Scientist: One residue gives this site its character: an arginine held in a loop between a glycine and a proline, with more arginines on the helices nearby. The target is a DUF3291 domain-containing protein from Cyanophyceae, and the sequence may be only one domain of it. The binder is a nanobody.

Target: MPLISVTRLKLRNVLYLPRLLPFSLRSTWQAKRAPGNLGVKLLQDRNLAFWTCTAWTDEGAMRRFMRADAHGQAMTKLMDWCSEASVVHWQQDQPDLPDWQEAHRRMIAEGRPSKVNHPSAAHQAFQVDPPRRA
Starting binder: DVQLQASGGGSVQAGGSLRLSCVASQNISDKYDVGWYRQVPGSQRERVALILGGNIVYAGSVEGRFTISRDNAKNSIYLQMNNLKPEDSAVYYCRAWDGFDYWGQGTQVTVSS

Computed backbone of the complex, before any changes:
Amino acid sequence: MPLISVTRLKLRNVLYLPRLLPFSLRSTWQAKRAPGNLGVKLLQDRNLAFWTCTAWTDEGAMRRFMRADAHGQAMTKLMDWCSEASVVHWQQDQPDLPDWQEAHRRMIAEGRPSKVNHPSAAHQAFQVDPPRRA
Amino acid sequence: DVQLQASGGGSVQAGGSLRLSCVASQNISDKYDVGWYRQVPGSQRERVALILGGNIVYAGSVEGRFTISRDNAKNSIYLQMNNLKPEDSAVYYCRAWDGFDYWGQGTQVTVSS
Repeated sequence: MPLISVTRLKLRNVLYLPRLLPFSLRSTWQAKRAPGNLGVKLLQDRNLAFWTCTAWTDEGAMRRFMRADAHGQAMTKLMDWCSEASVVHWQQDQPDLPDWQEAHRRMIAEGRPSKVNHPSAAHQAFQVDPPRRA
Repeated sequence: DVQLQASGGGSVQAGGSLRLSCVASQNISDKYDVGWYRQVPGSQRERVALILGGNIVYAGSVEGRFTISRDNAKNSIYLQMNNLKPEDSAVYYCRAWDGFDYWGQGTQVTVSS
């Protein structure tokens, strides 16, 4: 059954942008090539926030991609760069990527924060700003 | 992998109380964030209560009525539900995460008028 994964990251400040952008592009390219990937899209949001949405043939495919050693090492760096991080996954009958408004509704309802080393007050309260209109 | 076993659901009349329990197969100390979610058939799963490090977050619809707690010595997560309403009827799922998500199998709560 297709699985949708949405991640939102917010940088602590603009100085981390040159580190995040190459990582984000490399991760997107790797995800598009990963076994079982059905789609990837990105949004550069306001206030140094970034959304990623991926679709997978099943949860196993997504989990194998997320557990890769290179991906795990990158996640450690993101914990230092970001003041907010959150993720939501859900299964659906079709692999269609949601629009960003639906991604936000899912994040609010069933998402959760990921650990960051320098959390903002919004992160600690799990308050997730809606995405800009794109 | 951490396995979570949820229990404590059942049927109760409105105004009643239930206590849900979730036992983990291994130590889920403070490095894990934990929570309870619920789902009504045909609807998406919704957040009920989270413990995020030292912070507790409740959904507005349950604040003041539900209390989440954890007991690290017993590898357990609890949800005390007081003053239950018919709209609280759902399957309740516990969740723990440290980078990867682990879900319990769910326990049914049914509140009759």

Colleague: Count residues sequentially along each chain, not by an antibody scheme. The loop arginine is then target Arg112, between Gly111 and Pro113. In the starting model, the binder's Asp101 forms a salt bridge with it, and the binder's Trp97 lies against both Arg112 and Pro113. Nearby, the binder's Phe100 covers target Met66 and Arg67, while its Asp1 pairs with Arg67. Binder framework residues Tyr37 and Arg47 reach the stretch from Ala109 to Gly111. Structures and outcomes here are all computed, plausible but not tested by experiment.

Scientist: Start in CDR2. What does the G54S mutant do, adding a small polar side chain?

Colleague: Its predicted affinity is essentially unchanged, so the starting sequence remains the best design so far. Neither the binder's Gly54 nor its serine replacement holds a steady contact with the target. That probably explains the neutral result: the new hydroxyl has no partner.

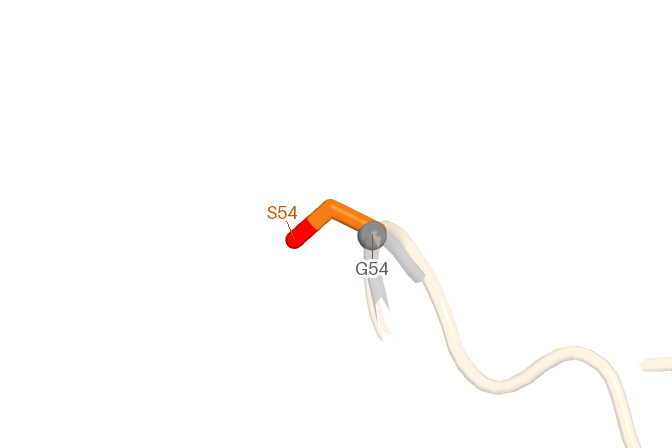
G54S in close-up, with the old side chain in gray and the new one in orange; no target residue is near enough to be drawn. In every panel, a dashed line is a polar contact in that particular model; the text goes by what most predictions agree on, which may be fewer bonds.

Scientist: Two positions back in CDR2 is Leu52. What about L52I, which keeps the size but moves the branch closer to the backbone?

Colleague: This mutant ranks lower, and the substitution is not kept. The binder's Leu52 rests against target Pro113, a greasy contact that suits both partners. With isoleucine, the model no longer settles on a reliable placement. Both side chains are equally oily, so the contacts alone don't say why the change of shape matters.

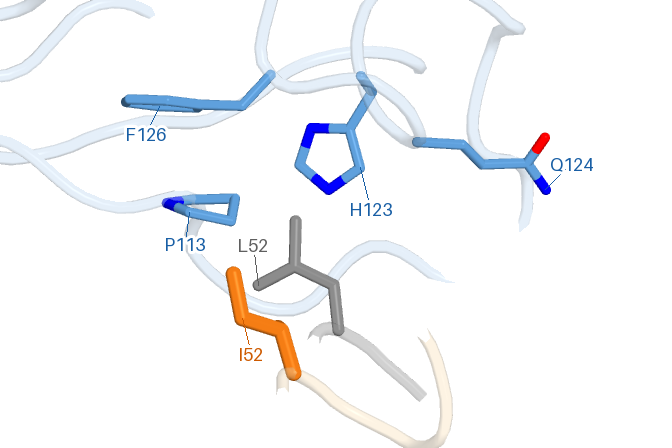
L52I in close-up, with target residues Pro113, His123, Gln124 and Phe126.

Scientist: And L50V, at the start of the same loop, which shortens a hydrophobic side chain?

Colleague: It is a poorer predicted binder, so Leu50 stays. In the best design so far, the binder's Leu50 only grazes target Pro113 and Phe126. The valine version gives no dependable pose. Valine is smaller, and a likely reading is that it fills this oily edge less well.

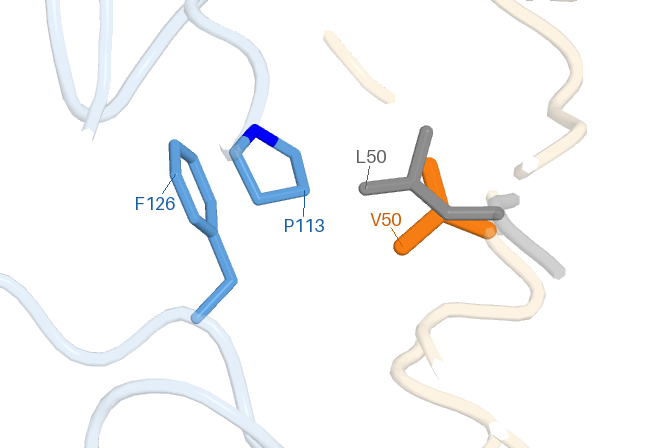
L50V in close-up, with target residues Pro113 and Phe126.

Scientist: Now CDR3. R95G removes a long, charged side chain altogether. How does that mutant fare?

Colleague: The modelled interface deteriorates, and Arg95 is retained. The binder's Arg95 has a mixed role: its side chain hydrogen-bonds to the backbone of target Glu110 and lies along target Arg112, although those two positive charges should repel. Glycine can do neither job, and the predicted placement becomes unreliable. The loss of the side chain's contacts probably outweighs any relief from repulsion.

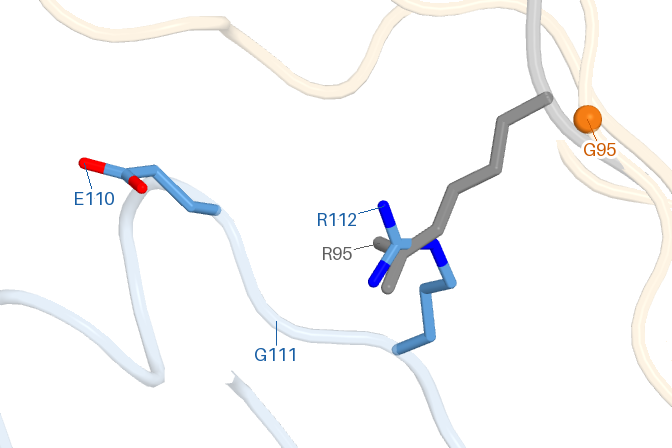
R95G in close-up, with target residues Glu110, Gly111 and Arg112.

Scientist: In CDR1, D33L swaps an acid for an oily side chain. What is the effect?

Colleague: The predicted effect is negative, and Asp33 remains. The binder's Asp33 forms a salt bridge with target Lys115. Leucine carries no charge to answer that lysine, and the model loses its firm placement. Losing the charge pair is the likeliest cause.

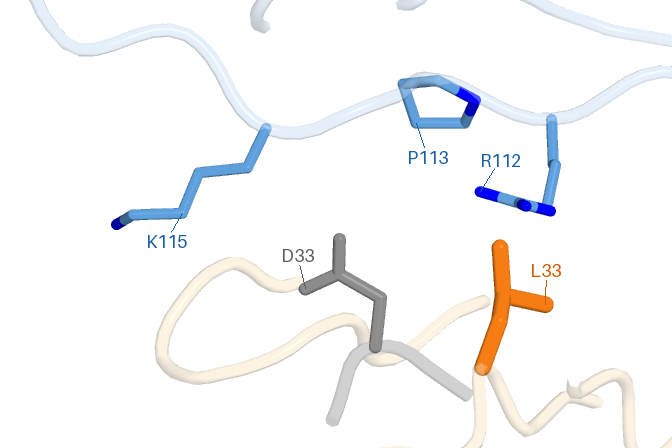
D33L in close-up, with target residues Arg112, Pro113 and Lys115.

Scientist: Close by in CDR1, D30N also removes a negative charge, but keeps a polar side chain of similar size. Does it behave the same way?

Colleague: No, this mutant ranks higher, and Asn30 is carried forward in the best design so far. The binder's Asp30 makes only marginal contact with target Lys115, and Asn30 has no steady contact at all. Giving up an acid near a lysine would not normally be expected to help, so the contacts leave this gain unexplained.

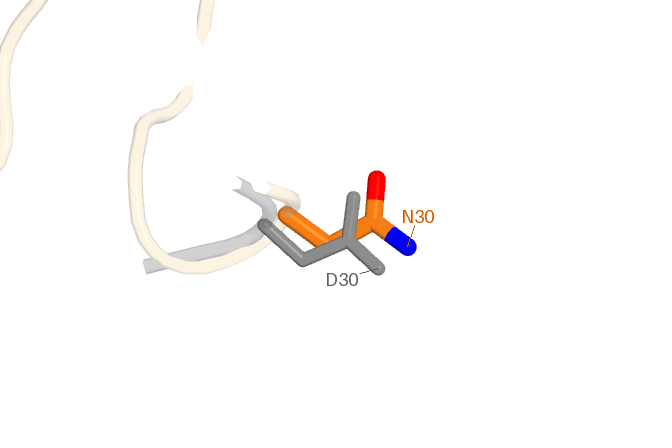
D30N in close-up; no target residue is near enough to be drawn.

Scientist: The next mutant pairs two substitutions, S29G in CDR1 and L52I in CDR2. What happens with both in place?

Colleague: It is a better predicted binder, and both substitutions join the best design so far. Neither Ser29 nor Gly29 of the binder steadily touches the target. Ile52 now sits against target Pro113, just as Leu52 did. L52I alone did poorly in the starting sequence, but here it arrives with S29G and on top of D30N. The credit can't be divided, because S29G is never tried by itself.

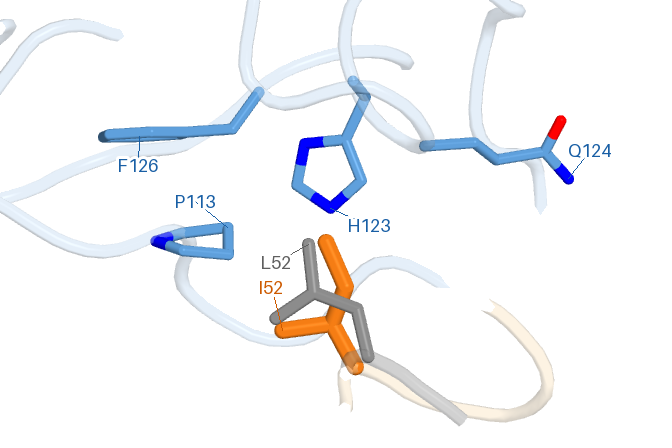
L52I, from the mutant that also carries S29G, in close-up with target residues Pro113, His123, Gln124 and Phe126.

Scientist: Back to CDR3 and the tryptophan near the loop arginine. What does W97Y do, exchanging one aromatic for a smaller one?

Colleague: Predicted affinity is far lower, so Trp97 stays. The binder's Trp97 spreads over target Arg112 and Pro113, and its side chain also hydrogen-bonds to the backbone of Pro113. With tyrosine, no trustworthy pose emerges. Tyrosine is aromatic and polar too, so those traits alone seem insufficient; tryptophan's greater size is probably part of what counts.

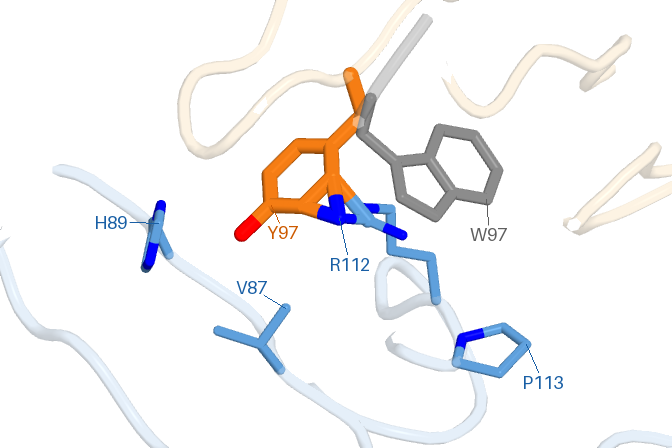
W97Y in close-up, with target residues Val87, His89, Arg112 and Pro113.

Scientist: At Phe100, also in CDR3, F100L replaces a flat ring with a smaller, flexible side chain. Better or worse?

Colleague: Better: the modelled interface improves, and Leu100 enters the best design so far. The binder's Phe100 lies over target Met66 and Arg67. Leu100 instead nestles against Arg63 and Arg67, so it still covers the helix. An aromatic ring is evidently not required by the model here, and leucine's smaller oily side chain may simply fit better.

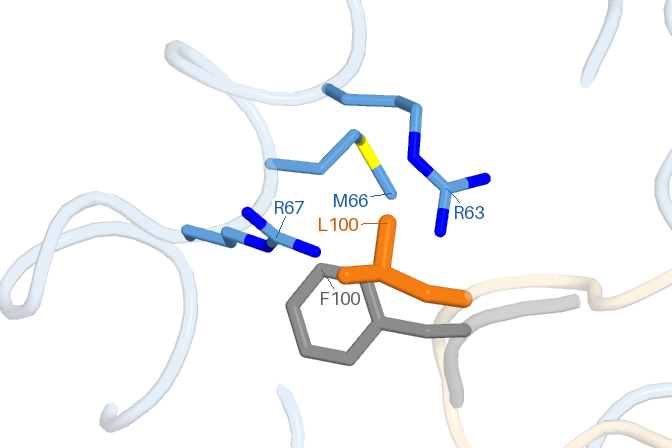
F100L in close-up, with target residues Arg63, Met66 and Arg67.

Scientist: Return to Arg95, this time with R95K. The charge stays, but the side chain is different. Where does this mutant rank?

Colleague: It ranks higher, and Lys95 is carried forward. The contact list would suggest the opposite. The binder's Lys95 still places a positive charge near target Arg112, but the hydrogen bond to the Glu110 backbone and the packing along Arg112 are gone. Elsewhere, the binder's Leu50 loses its contact with target Phe126, and Trp97 loses its contact with Pro113. Nothing listed accounts for the gain. What can be said is that lysine is favored at a position where glycine is not.

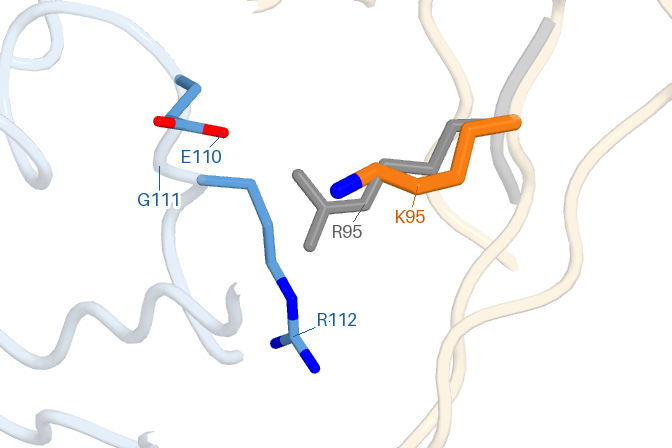
R95K in close-up, with target residues Glu110, Gly111 and Arg112.

Scientist: In CDR2, V57N trades an oily side chain for a polar one. Does that matter?

Colleague: Hardly: predicted affinity is about the same, and Val57 stays. The binder's Val57 lies against target Ala125, whereas the Asn57 side chain hydrogen-bonds to that residue's backbone. One modest contact replaces another, which probably explains the near tie.

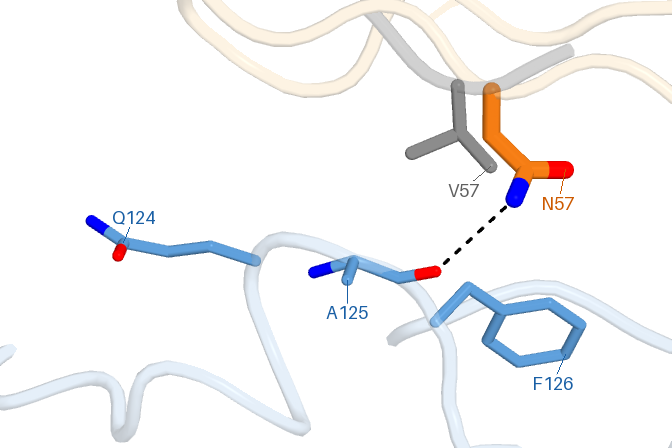
V57N in close-up, with target residues Gln124, Ala125 and Phe126.

Scientist: At position 100, now leucine, L100T introduces a smaller side chain with a hydroxyl. What is the outcome?

Colleague: This is a much poorer predicted binder, and Leu100 is kept. In the best design so far, the binder's Leu100 touches target Arg63, Met66 and Arg67. Threonine leaves the model without a credible placement. It offers less oily surface to this patch, a likely reason for the large drop.

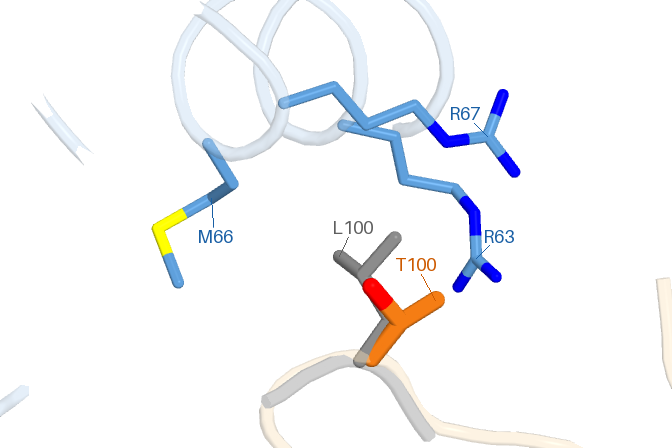
L100T in close-up, with the variant laid onto the earlier design's pose and target residues Arg63, Met66 and Arg67.

Scientist: Next door is a glycine. Does G99D, which puts an acid close to the arginines, change the ranking?

Colleague: It ranks about level, so Gly99 remains. The binder's backbone at position 99 hydrogen-bonds to target Arg112, and it does so with either residue. The aspartate side chain gains no listed contact of its own, which fits the absence of any clear benefit.

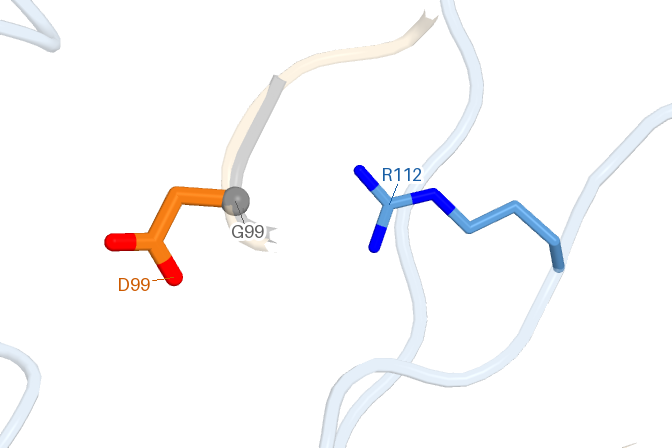
G99D in close-up, with target residue Arg112.

Scientist: At the far end of CDR3, Y102F removes only a hydroxyl. Is it missed?

Colleague: Apparently not. Predicted affinity holds steady, and Tyr102 stays. The binder's Tyr102 has slight contact with target Arg63 and Arg67, and Phe102 has slight contact with Arg63 alone. The hydroxyl seems to contribute little at this margin of the interface.

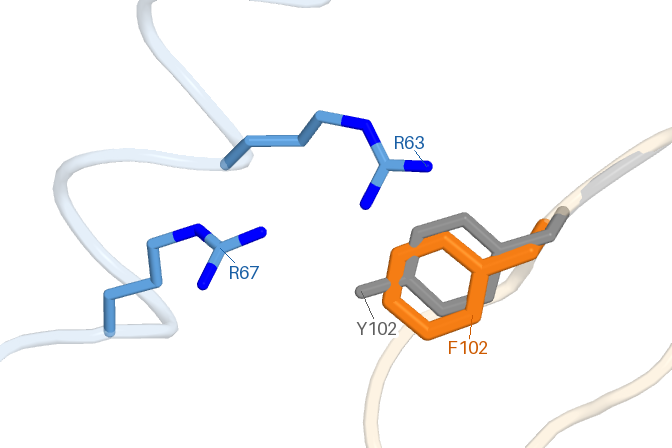
Y102F in close-up, with target residues Arg63 and Arg67.

Scientist: Position 100 again, with L100I: the same atoms, branched differently. Can isoleucine stand in for leucine?

Colleague: Not on these predictions: the mutant ranks lower, and Leu100 is kept. The binder's Ile100 still meets target Met66 but loses Arg63 and Arg67. A hydrogen bond between the binder's Gln44 and target Arg105 also disappears. Since the two side chains are equally oily, shape is the likely difference, with leucine covering more of the patch.

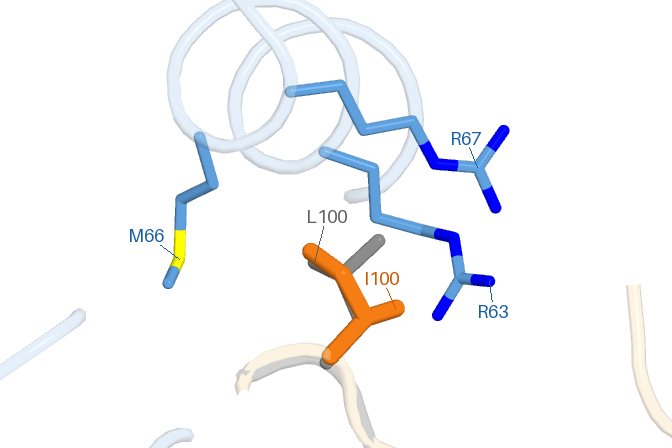
L100I in close-up, with target residues Arg63, Met66 and Arg67.

Scientist: What about D101N, which keeps the size of the CDR3 acid but removes its charge?

Colleague: The predicted effect is strongly negative, and Asp101 remains. The binder's Asp101 forms a salt bridge with target Arg112, while its backbone hydrogen-bonds to Arg63. Asparagine is polar but neutral, so it cannot supply the salt bridge, and the model finds no firm pose. Loss of that charge is the probable cause.

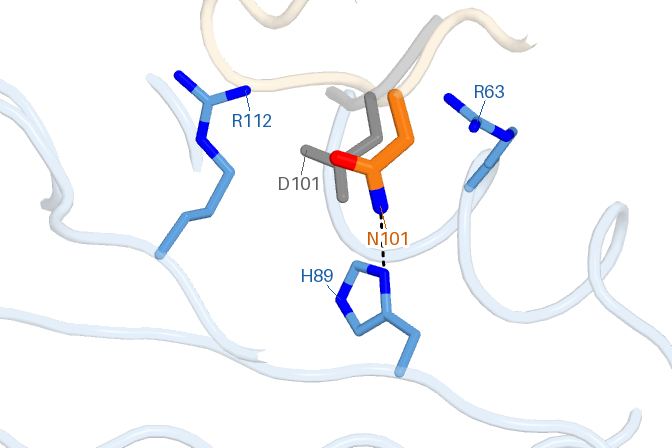
D101N in close-up, with target residues Arg63, His89 and Arg112.

Scientist: L50V was tried in the starting sequence. How does it do in the best design so far, with its altered surroundings?

Colleague: The modelled interface deteriorates badly, a larger drop than before, so Leu50 stays. The binder's Leu50 again just brushes target Pro113 and Phe126, and valine again yields no dependable placement. The shorter side chain probably fills the space less well, though such light contact does not explain so large a loss.

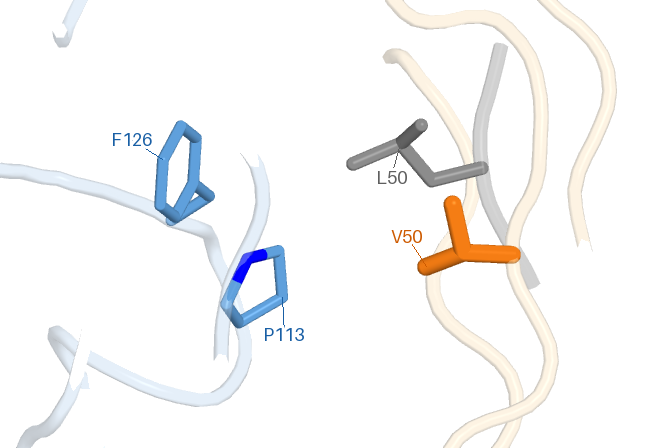
L50V in close-up, with target residues Pro113 and Phe126.

Scientist: Which sequence stands as the overall best?

Colleague: The one carrying S29G, D30N, L52I, R95K and F100L. It ranks far above the starting design, and its modelled interface is well defined.

Final binder: DVQLQASGGGSVQAGGSLRLSCVASQNIGNKYDVGWYRQVPGSQRERVALIIGGNIVYAGSVEGRFTISRDNAKNSIYLQMNNLKPEDSAVYYCKAWDGLDYWGQGTQVTVSS

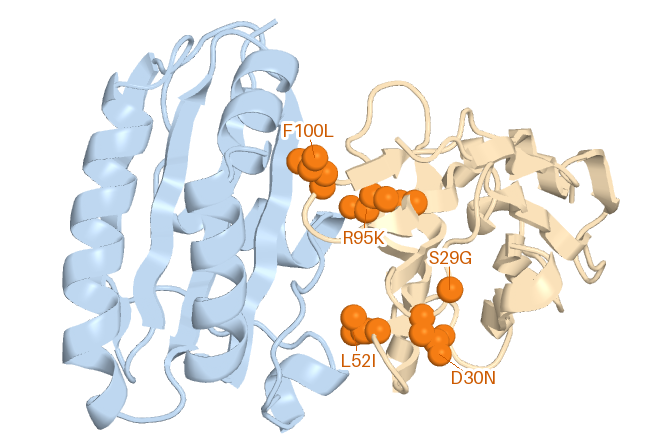
The whole final complex, with the target in pale blue, the binder in pale orange, and side chains that differ from the start as orange spheres.

Scientist: So what does this target want from a binder?

Colleague: The predictions favor a CDR3 that combines charge, a large aromatic and a well-shaped oily side chain. At binder position 101, they favor aspartate, facing target Arg112; neutral asparagine is a poor substitute. At 97, they favor tryptophan against Arg112 and Pro113, not tyrosine. At 100, leucine suits the patch of Arg63, Met66 and Arg67 better than phenylalanine, isoleucine or threonine. At 95, lysine ranks above arginine, and glycine is best avoided, though the contacts don't explain lysine's advantage.

In CDR2, the predictions favor leucine at 50 over valine. Position 52 needs more caution: isoleucine does poorly alone but belongs to a successful pair, so its own value is unsettled. Position 57 accepts valine or asparagine beside Ala125.

Some positions look permissive: serine at 54, aspartate at 99 and phenylalanine at 102 each change little. In CDR1, asparagine at 30 is favored without a clear contact reason. Leucine at 33 is disfavored in the starting design, but the Asp33 salt bridge to Lys115 is absent from the final interface, so its continuing importance is uncertain. The framework contacts from Asp1, Tyr37, Gln44 and Arg47 persist or shift within the final model, but no substitution tests them directly. Overall, the predictions favor keeping the acid that meets Arg112 and the shape of the oily side chains around it, and avoiding cuts to either.